The target is a transposase IS200-like domain-containing protein from Brumimicrobium, possibly one domain of it: MDNLDQVHCHAWIHCLISTKDETPSIQLHFKEELHELIQATFSSMGSTVRIINSSPTHLNCLFNLNPSKSVQEIIDKVRDVSSQFINSKTGVDKQSIWEEDFSCISVDATNIEEVYSFIRDQEIRNLQNNNISEFSQFLEVHGVDLEAAE

The starting design is a minibinder of 65 residues: SQGVIGMAITQLFYLMRLIGDFSPEQREEFLELVEKFLRYLEKKVPPTEKIERAKEIIREFLAAN

Predicted structure:
């Protein structure tokens, strides 16, 4: 049996990157093209994306980590490629689009579908203008129990 | 866990900028949620420089609203 098989290394990551200074840089008219580009960039780094979704200021993705690369390496490339794309579409030159910091969480195998649904439903919650519920649901999906601190 | 709190803070800060767009019921709900999250940060989350700065910002927000 070939021990180079990576089937035993399943590290799912929920990653959030935010636009610099909360500038609404992700615009509806190029949003789909941006997501396709980011998905292709992950693939070029050996990582598959389960889902990607975004608001004007935040991008959420759930991806399988290529075990030969760090999350930092992958996200640095994703941010670099997507910044160039956004700058070309908006005519704003040469600024970093994204905050330097980003957030990543490993996702337990039993929680993948809940995180997927949370990311998928971001657009529905935006249409319903129910951002407070989105925050509460994020905490719940990732096991933050606010009542434990009362 | 560690990364979850960072993501939560990012999302909370975005919502804090939108408070002017909330209905009175949404505003009350949100401020209550912010207070609970602050208590969670104070009791359950190790104090790092980023966490302490986040608490400071949240306290100032609550004081202003």
């Amino acid at each position: 049996m070939d021990n180079l098989d990576q089937v035993h290394c399943h590290a799912w990551i929920h990653c959030l990157i935010s636009t610099k200074d909360e500038t609404p840089s992700i615009q509806l008219h190029f949003k789909e093209e941006l997501h396709e580009l980011i998905q292709a960039t992950f693939s070029s780094m050996g990582s598959t994306v389960r889902i990607i979704n975004s608001s004007p200021t935040h991008l959420n993705c759930l991806f399988n980590l290529n075990p030969s690369k760090s999350v930092q390496e992958i996200i640095d490339k994703v941010r670099d490629v997507s910044s160039q794309f956004i700058n070309s579409k908006t005519g704003v030159d040469k600024q970093s689009i994204w905050e330097e910091d980003f957030s990543c969480i490993s996702v337990d195998a039993t929680n993948i579908e809940e995180v997927y649904s949370f990311i998928r439903d971001q657009e529905i919650r935006n249409l319903q203008n129910n951002n407070i519920s989105e925050f509460s649901q994020f905490l719940e999906v990732h096991g933050v129990d606010l009542e434990a601190a009362e | 866990s560690q990364g979850v709190i960072g993501m939560a803070i990012t999302q909370l800060f975005y919502l804090m900028r939108l408070i002017g767009d909330f209905s009175p019921e949404q505003r009350e709900e949100f401020l209550e949620l912010v207070e609970k999250f602050l208590r969670y940060l104070e009791k359950k989350v190790p104090p790092t420089e980023k966490i302490e700065r986040a608490k400071e910002i949240i306290r100032e927000f609550l004081a202003a609203n």

The site spans a set of strands bearing target Leu16, His58, Ser103 and Ile105, a helical face bearing Ile132, Phe135, Phe138 and Leu139, and the chain's end from Val144 to Glu150. Acidic loop residues, including Glu22 and Glu99, lie at its margin. The binder's first helix bridges the strands and the phenylalanines, while its second runs from Ile132 to the target's end. All structures and outcomes here are computed predictions, and none has been tested in the laboratory. Each round edits the template, meaning the best design so far, and is judged against it.

The first round changes binder Tyr40 to Ile, and predicted affinity is far lower. From the second helix, the tyrosine lies against target Val144, Asp145, Leu146 and Ala149. The variant cannot be placed on the target with confidence. A short, branched side chain probably cannot cover the stretch that the broad ring does.

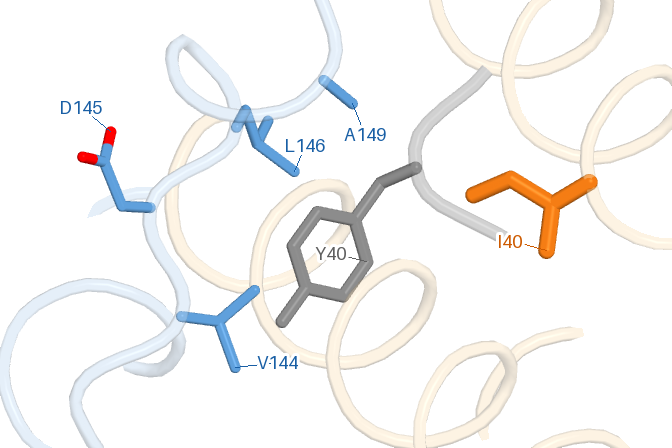
Tyr40 to Ile, laid onto the template's pose beside target Val144, Asp145, Leu146 and Ala149, with the old side chain gray, the new one orange and the target blue. Throughout, dashed lines are the polar contacts of just the one model drawn; only those that persist from model to model count as bonds in the text.

Round two pairs Gln26 to Phe with Lys43 to Leu, for a large predicted loss. Both sit on the second helix, where Gln26 rests on target Ile132 and Lys43 hydrogen-bonds to the backbone of target Ala149. No reliable binding arrangement emerges. Leucine has no side-chain donor for that bond and phenylalanine may be too bulky, but their effects cannot be separated.

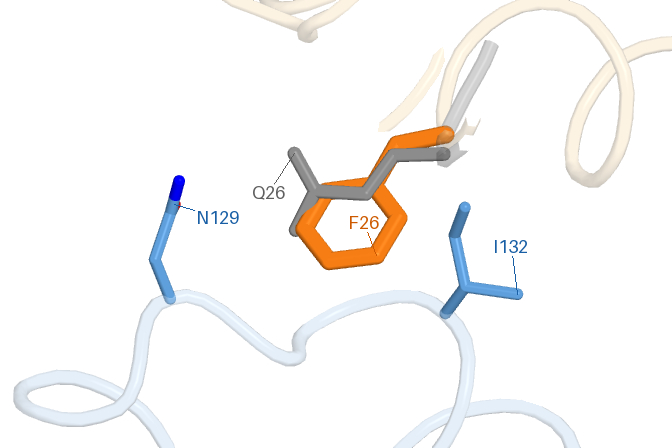
Gln26 to Phe, with target Asn129 and Ile132.

With Ala8 to Ser and Gln26 to Val in round three, computed binding goes down sharply. In the template, Ala8 of the first helix touches target Phe135 and Phe138, and Gln26 meets Ile132. The variant's position is too uncertain to read contacts from, and either edit could be responsible.

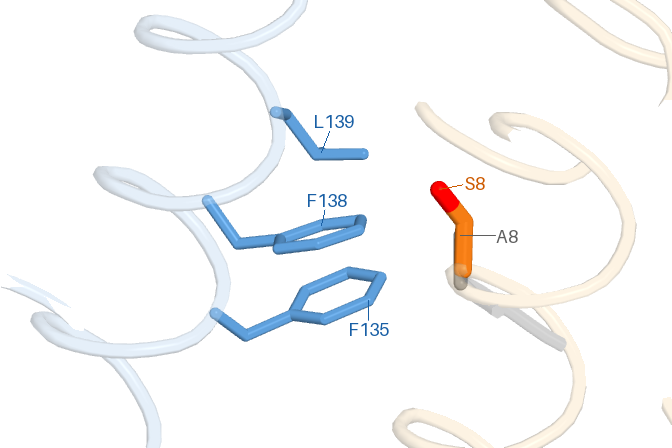
Ala8 to Ser, with target Phe135, Phe138 and Leu139.

Round four makes Met7 to Ala and Leu18 to Asn in the first helix, and the design is predicted to bind better. The methionine reaches target His14, Leu16, Ser103, Ile105 and Phe138. Alanine gives up His14 and Leu16 but gains a backbone hydrogen bond to Ser103. Where Leu18 only grazes target Asn131, the asparagine lies against Glu22.

Elsewhere, binder Thr10 meets target Asp101, Tyr14 hydrogen-bonds to the backbone of Glu22, and Arg17 forms a salt bridge with Glu99. A smaller residue at position 7 may let the helix settle closer, and an amide may suit the acidic loop, but the gain belongs to the pair. Both edits enter the template.

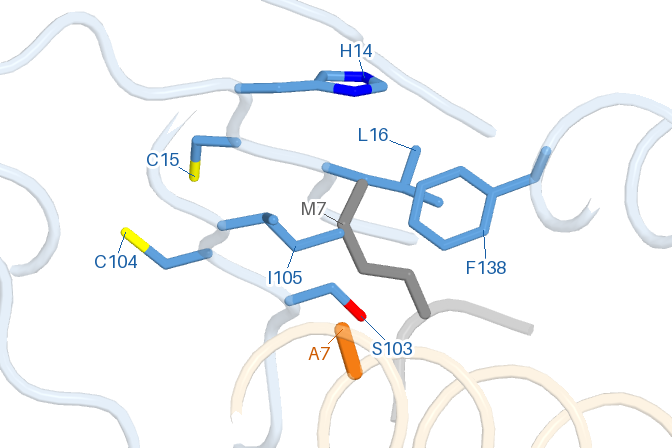
Met7 to Ala, with target His14, Leu16, Ser103, Ile105 and Phe138.

Gln11 to Tyr, in round five, is predicted to be harmless but no help. Glutamine and tyrosine both reach from the first helix to target Leu16, Phe135 and Phe138. The ring finds no new partner, and the template keeps Gln11.

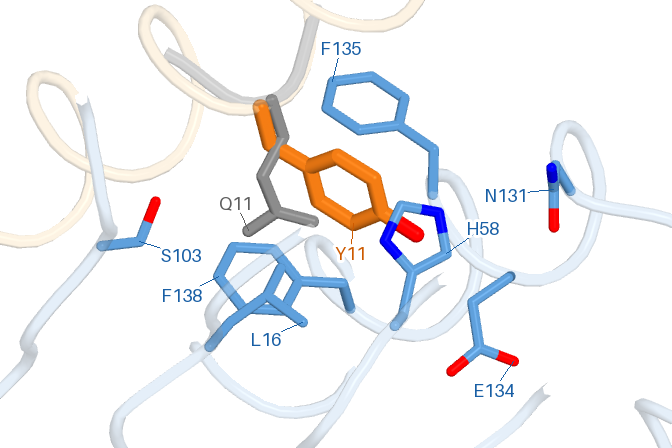
Gln11 to Tyr, with target Leu16, Ser103, Phe135 and Phe138.

Round six tries Lys43 to Arg, and predicted affinity is essentially unchanged. Arginine, another long, positively charged donor, reproduces the lysine's packing and hydrogen bond at target Ala149. Lys43 stays.

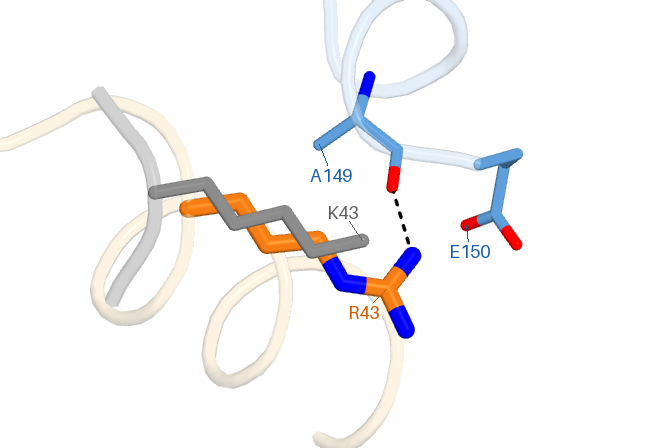
Lys43 to Arg, with target Ala149 and Glu150.

In round seven, Ala8 to Ser on its own brings a predicted gain. The alanine rests on target Phe135, whereas the serine only brushes Phe135, Phe138, Leu139 and Val144. Nearby, binder Gln11 now touches and hydrogen-bonds to target Ser103, so the benefit may come indirectly, from a small shift of the helix. Ser8 joins the template. The result casts suspicion on Gln26 to Val in round three, although the template has changed since then.

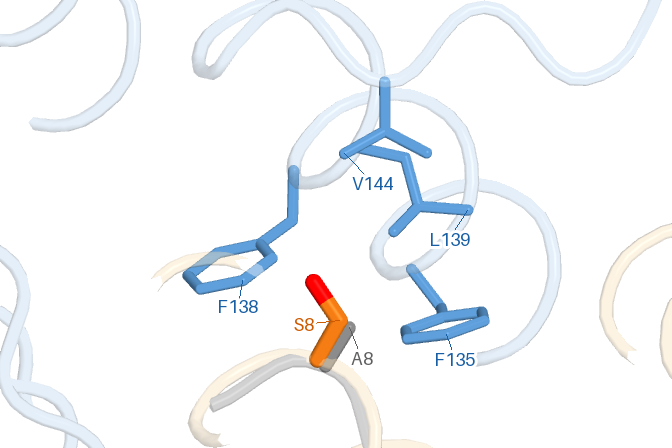
Ala8 to Ser, with target Phe135, Phe138, Leu139 and Val144.

Round eight returns to Gln11 to Tyr, and the variant is predicted to bind worse. Tyrosine keeps target Leu16 and Phe135 and adds Phe138, but gives up the hydrogen bond to Ser103. Binder Leu15 also loses touch with target Asn131. The same edit probably costs more than in round five because the glutamine now has a polar bond to lose.

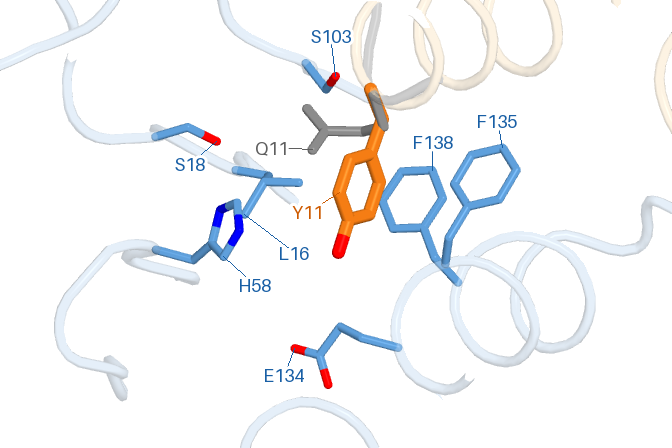
Gln11 to Tyr, with target Leu16, His58, Ser103, Phe135 and Phe138.

Ser8 to Gln, in round nine, is predicted to be harmful. The longer side chain packs against target Phe135, Phe138 and Leu139 and hydrogen-bonds to the Phe135 backbone, and binder Leu33 gains Ile132. However, binder Ala7 stops packing on target Ser103, while Gln11 leaves Leu16 and trades its bond to Ser103 for one to His58. Bulk at position 8 seems to lever the helix away from its seat on the strands.

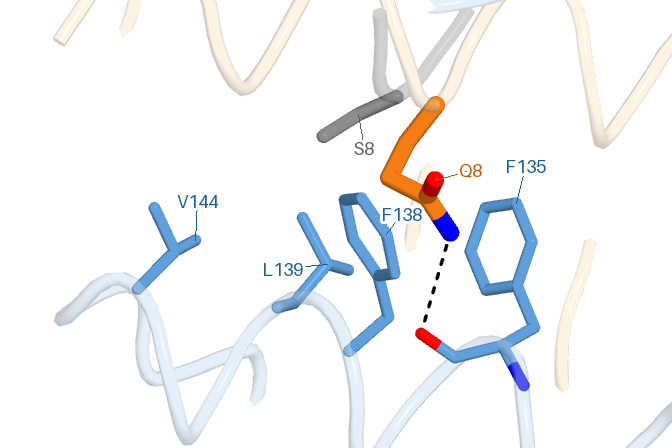
Ser8 to Gln, with target Phe135, Phe138, Leu139 and Val144.

Round ten combines Gln2 to Asn with Arg39 to Lys, and computed binding goes down. Neither residue at position 2 makes lasting contact with the target. On the second helix, Arg39 forms a salt bridge with target Glu150, whereas lysine merely skims Ala149 despite its equal charge. The lost bridge is the likelier cause, though the edits are not tested apart.

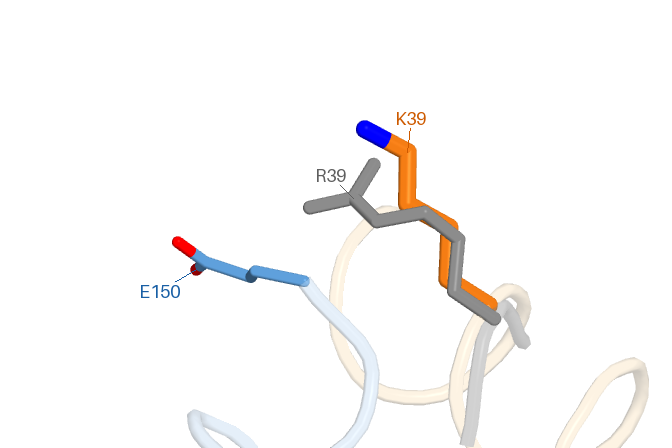
Arg39 to Lys, with target Glu150.

Round eleven changes binder Asp21 to Asn, and predicted affinity is higher. At the end of the first helix, the aspartate holds a negative charge close to that of target Glu22. Asparagine, nearly the same shape but neutral, hydrogen-bonds to that glutamate. A repulsion has apparently become an attraction, and Asn21 is carried forward.

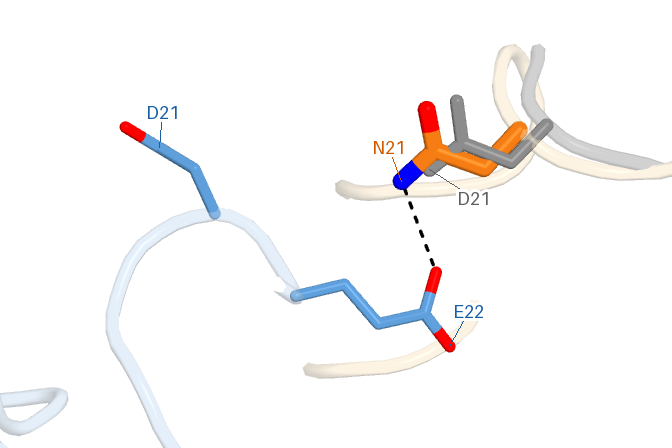
Binder Asp21 to Asn, with target Asp21 and Glu22.

Val4 to Ala and Asn21 to Ser together give a predicted loss in round twelve. Serine preserves the hydrogen bond to target Glu22. Near the start of the first helix, the valine sits against target Ile105 and His142, which alanine scarcely reaches. New contacts of binder Ile5 with Val144 and Ala7 with Phe138 do not compensate. Thinner packing at position 4 is a plausible cause, but the serine may contribute.

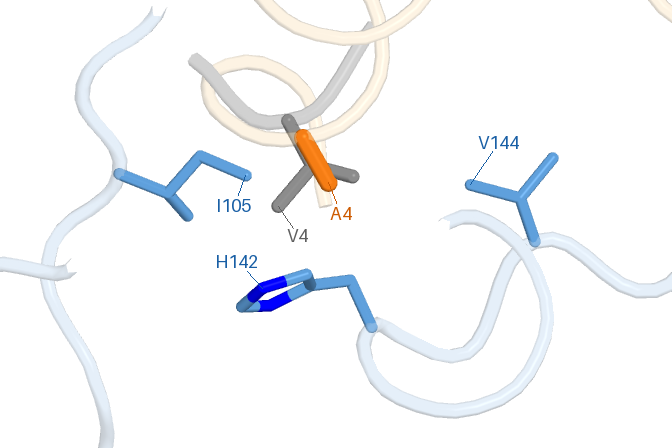
Val4 to Ala, with target Ile105, His142 and Val144.

Round thirteen makes Asn18 to Leu and Lys43 to Arg, and the design is predicted to bind much worse. Arginine again keeps the contacts with target Ala149. Leucine still meets target Glu22 but loses the asparagine's contact with Asp21. Further along the helix, binder Ala7 loses its backbone bond to Ser103, Gln11 its packing there, and Thr10 its contact with Asp101. Since the arginine made no difference earlier, the likelier cause is a nonpolar side chain facing the acidic loop.

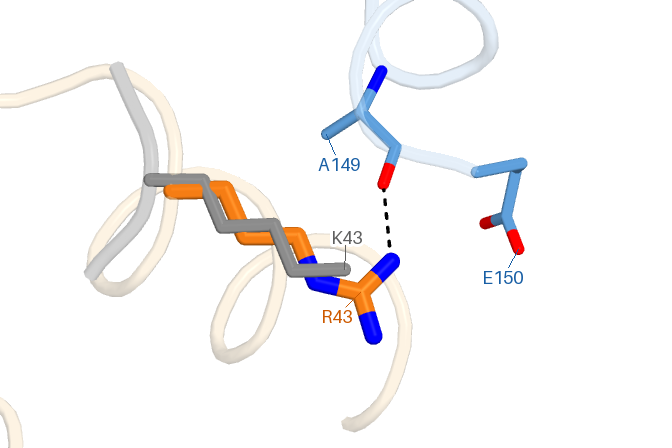
Lys43 to Arg, with target Ala149 and Glu150.

With Gly3 to Gln in round fourteen, computed binding holds about level. The glycine hardly touches target Ile105, while glutamine packs against Ile105 and Ser106 and hydrogen-bonds to the side chain and backbone of Ser106. The contacts do not explain why this brings no benefit. Gly3 remains.

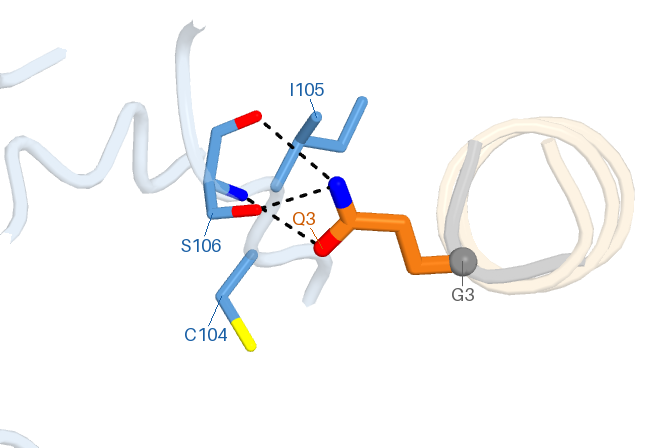
Gly3 to Gln, with target Cys104, Ile105 and Ser106.

In round fifteen, Leu15 to Ile lowers predicted affinity. From the first helix, leucine touches target Asn131 and Phe135, and isoleucine retains only Phe135. The two are isomers, so shape is the likely issue: isoleucine branches nearer the backbone and suits a helix somewhat less well.

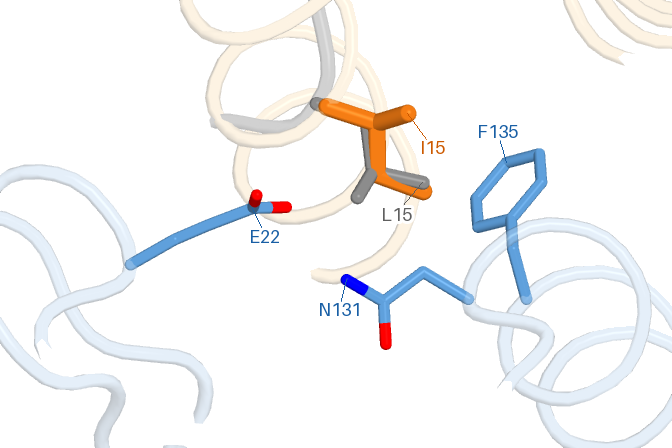
Leu15 to Ile, with target Glu22, Asn131 and Phe135.

Asn21 to Tyr, in round sixteen, is a large predicted loss. The tyrosine lies against target Glu22 and hydrogen-bonds to the backbone of target Asp21, but the asparagine's bond to Glu22 is gone. A compact donor seems to suit this charged edge better than a large ring.

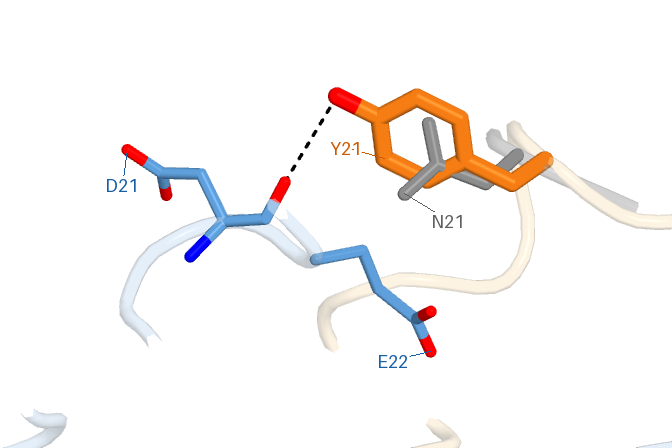
Asn21 to Tyr, with target Asp21 and Glu22.

Round seventeen tries Leu15 to Phe, which is predicted to be very harmful. The ring keeps target Asn131 and Phe135 and adds His58, so lost contacts cannot account for the result. Crowding is possible, and together with the isoleucine result this suggests a space closely matched to leucine.

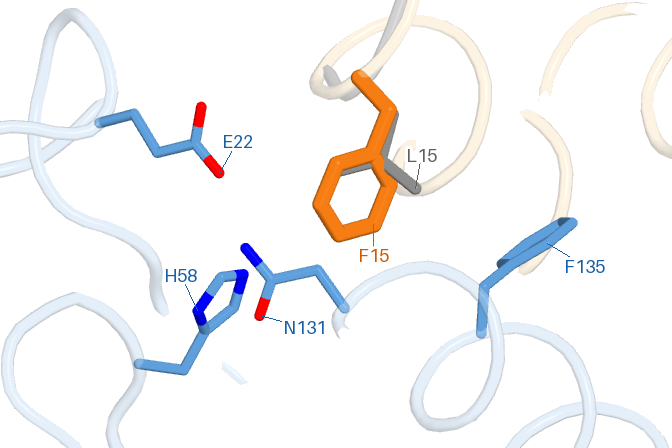
Leu15 to Phe, with target Glu22, His58, Asn131 and Phe135.

Round eighteen joins Leu33 to Phe with Tyr40 to Glu, and computed binding falls steeply. In the template's second helix, Leu33 touches target Phe135 and Tyr40 covers the stretch from Val144 to Ala149. The variant has no dependable placement. Glutamate removes the ring and puts negative charge near target Asp145 and Glu147, which fits the loss in round one, though the phenylalanine may also do harm.

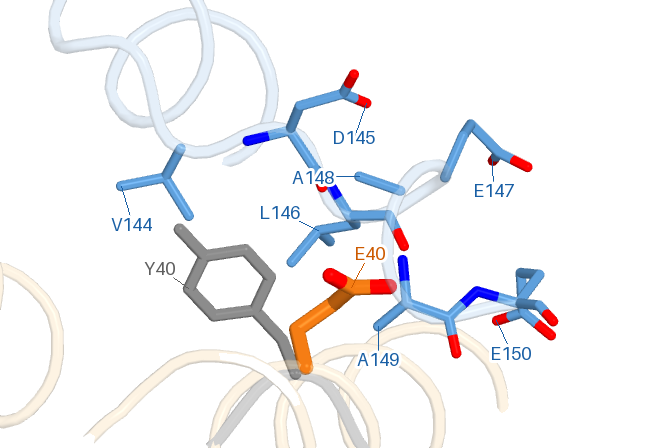
Tyr40 to Glu, laid onto the template's pose beside target Val144 through Glu150.

The best design is the template from round eleven, carrying Met7 to Ala, Ala8 to Ser, Leu18 to Asn and Asp21 to Asn. It is predicted to bind far better than the starting design, and its interface is modelled with confidence.

Its sequence is: SQGVIGASITQLFYLMRNIGNFSPEQREEFLELVEKFLRYLEKKVPPTEKIERAKEIIREFLAAN

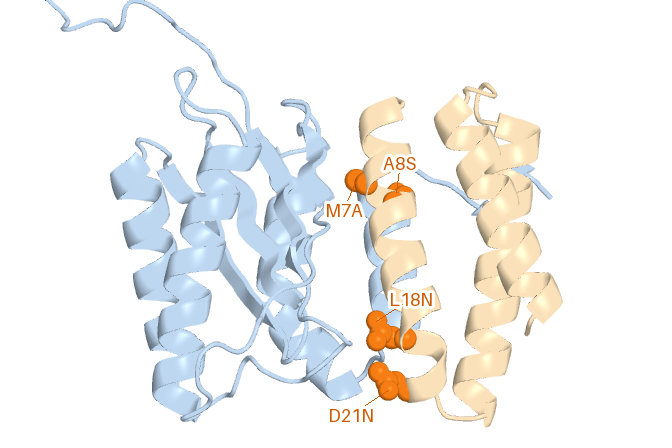
The whole final complex, with the target pale blue, the binder pale orange and the side chains that differ from the start as orange spheres.

Against this target, the predictions favor a first helix that sits close to the strands. That means small residues at binder positions 7 and 8, with Ala7 and Gln11 hydrogen-bonding to target Ser103, and probably valine at position 4 against Ile105 and His142. Binder Leu12, Leu15, Leu33 and Phe37 supply nonpolar packing around target Phe135, and position 15 prefers leucine to either alternative tried. Toward target Glu22, the predictions favor compact, neutral, polar side chains, as in binder Asn18 and Asn21, with Tyr14 bonding to the loop's backbone and Arg17 pairing with Glu99.

On the second helix they favor Tyr40 across the target's end and lysine or arginine at position 43. Arg39 opposite target Glu150 and Gln26 against Ile132 also look worth keeping, though both were changed only alongside other edits. The things to avoid are negative charge or a large ring at position 21, bulk at positions 8 and 15, probably a nonpolar residue at 18, and any added contact that comes at the price of the hydrogen bonds to target Ser103.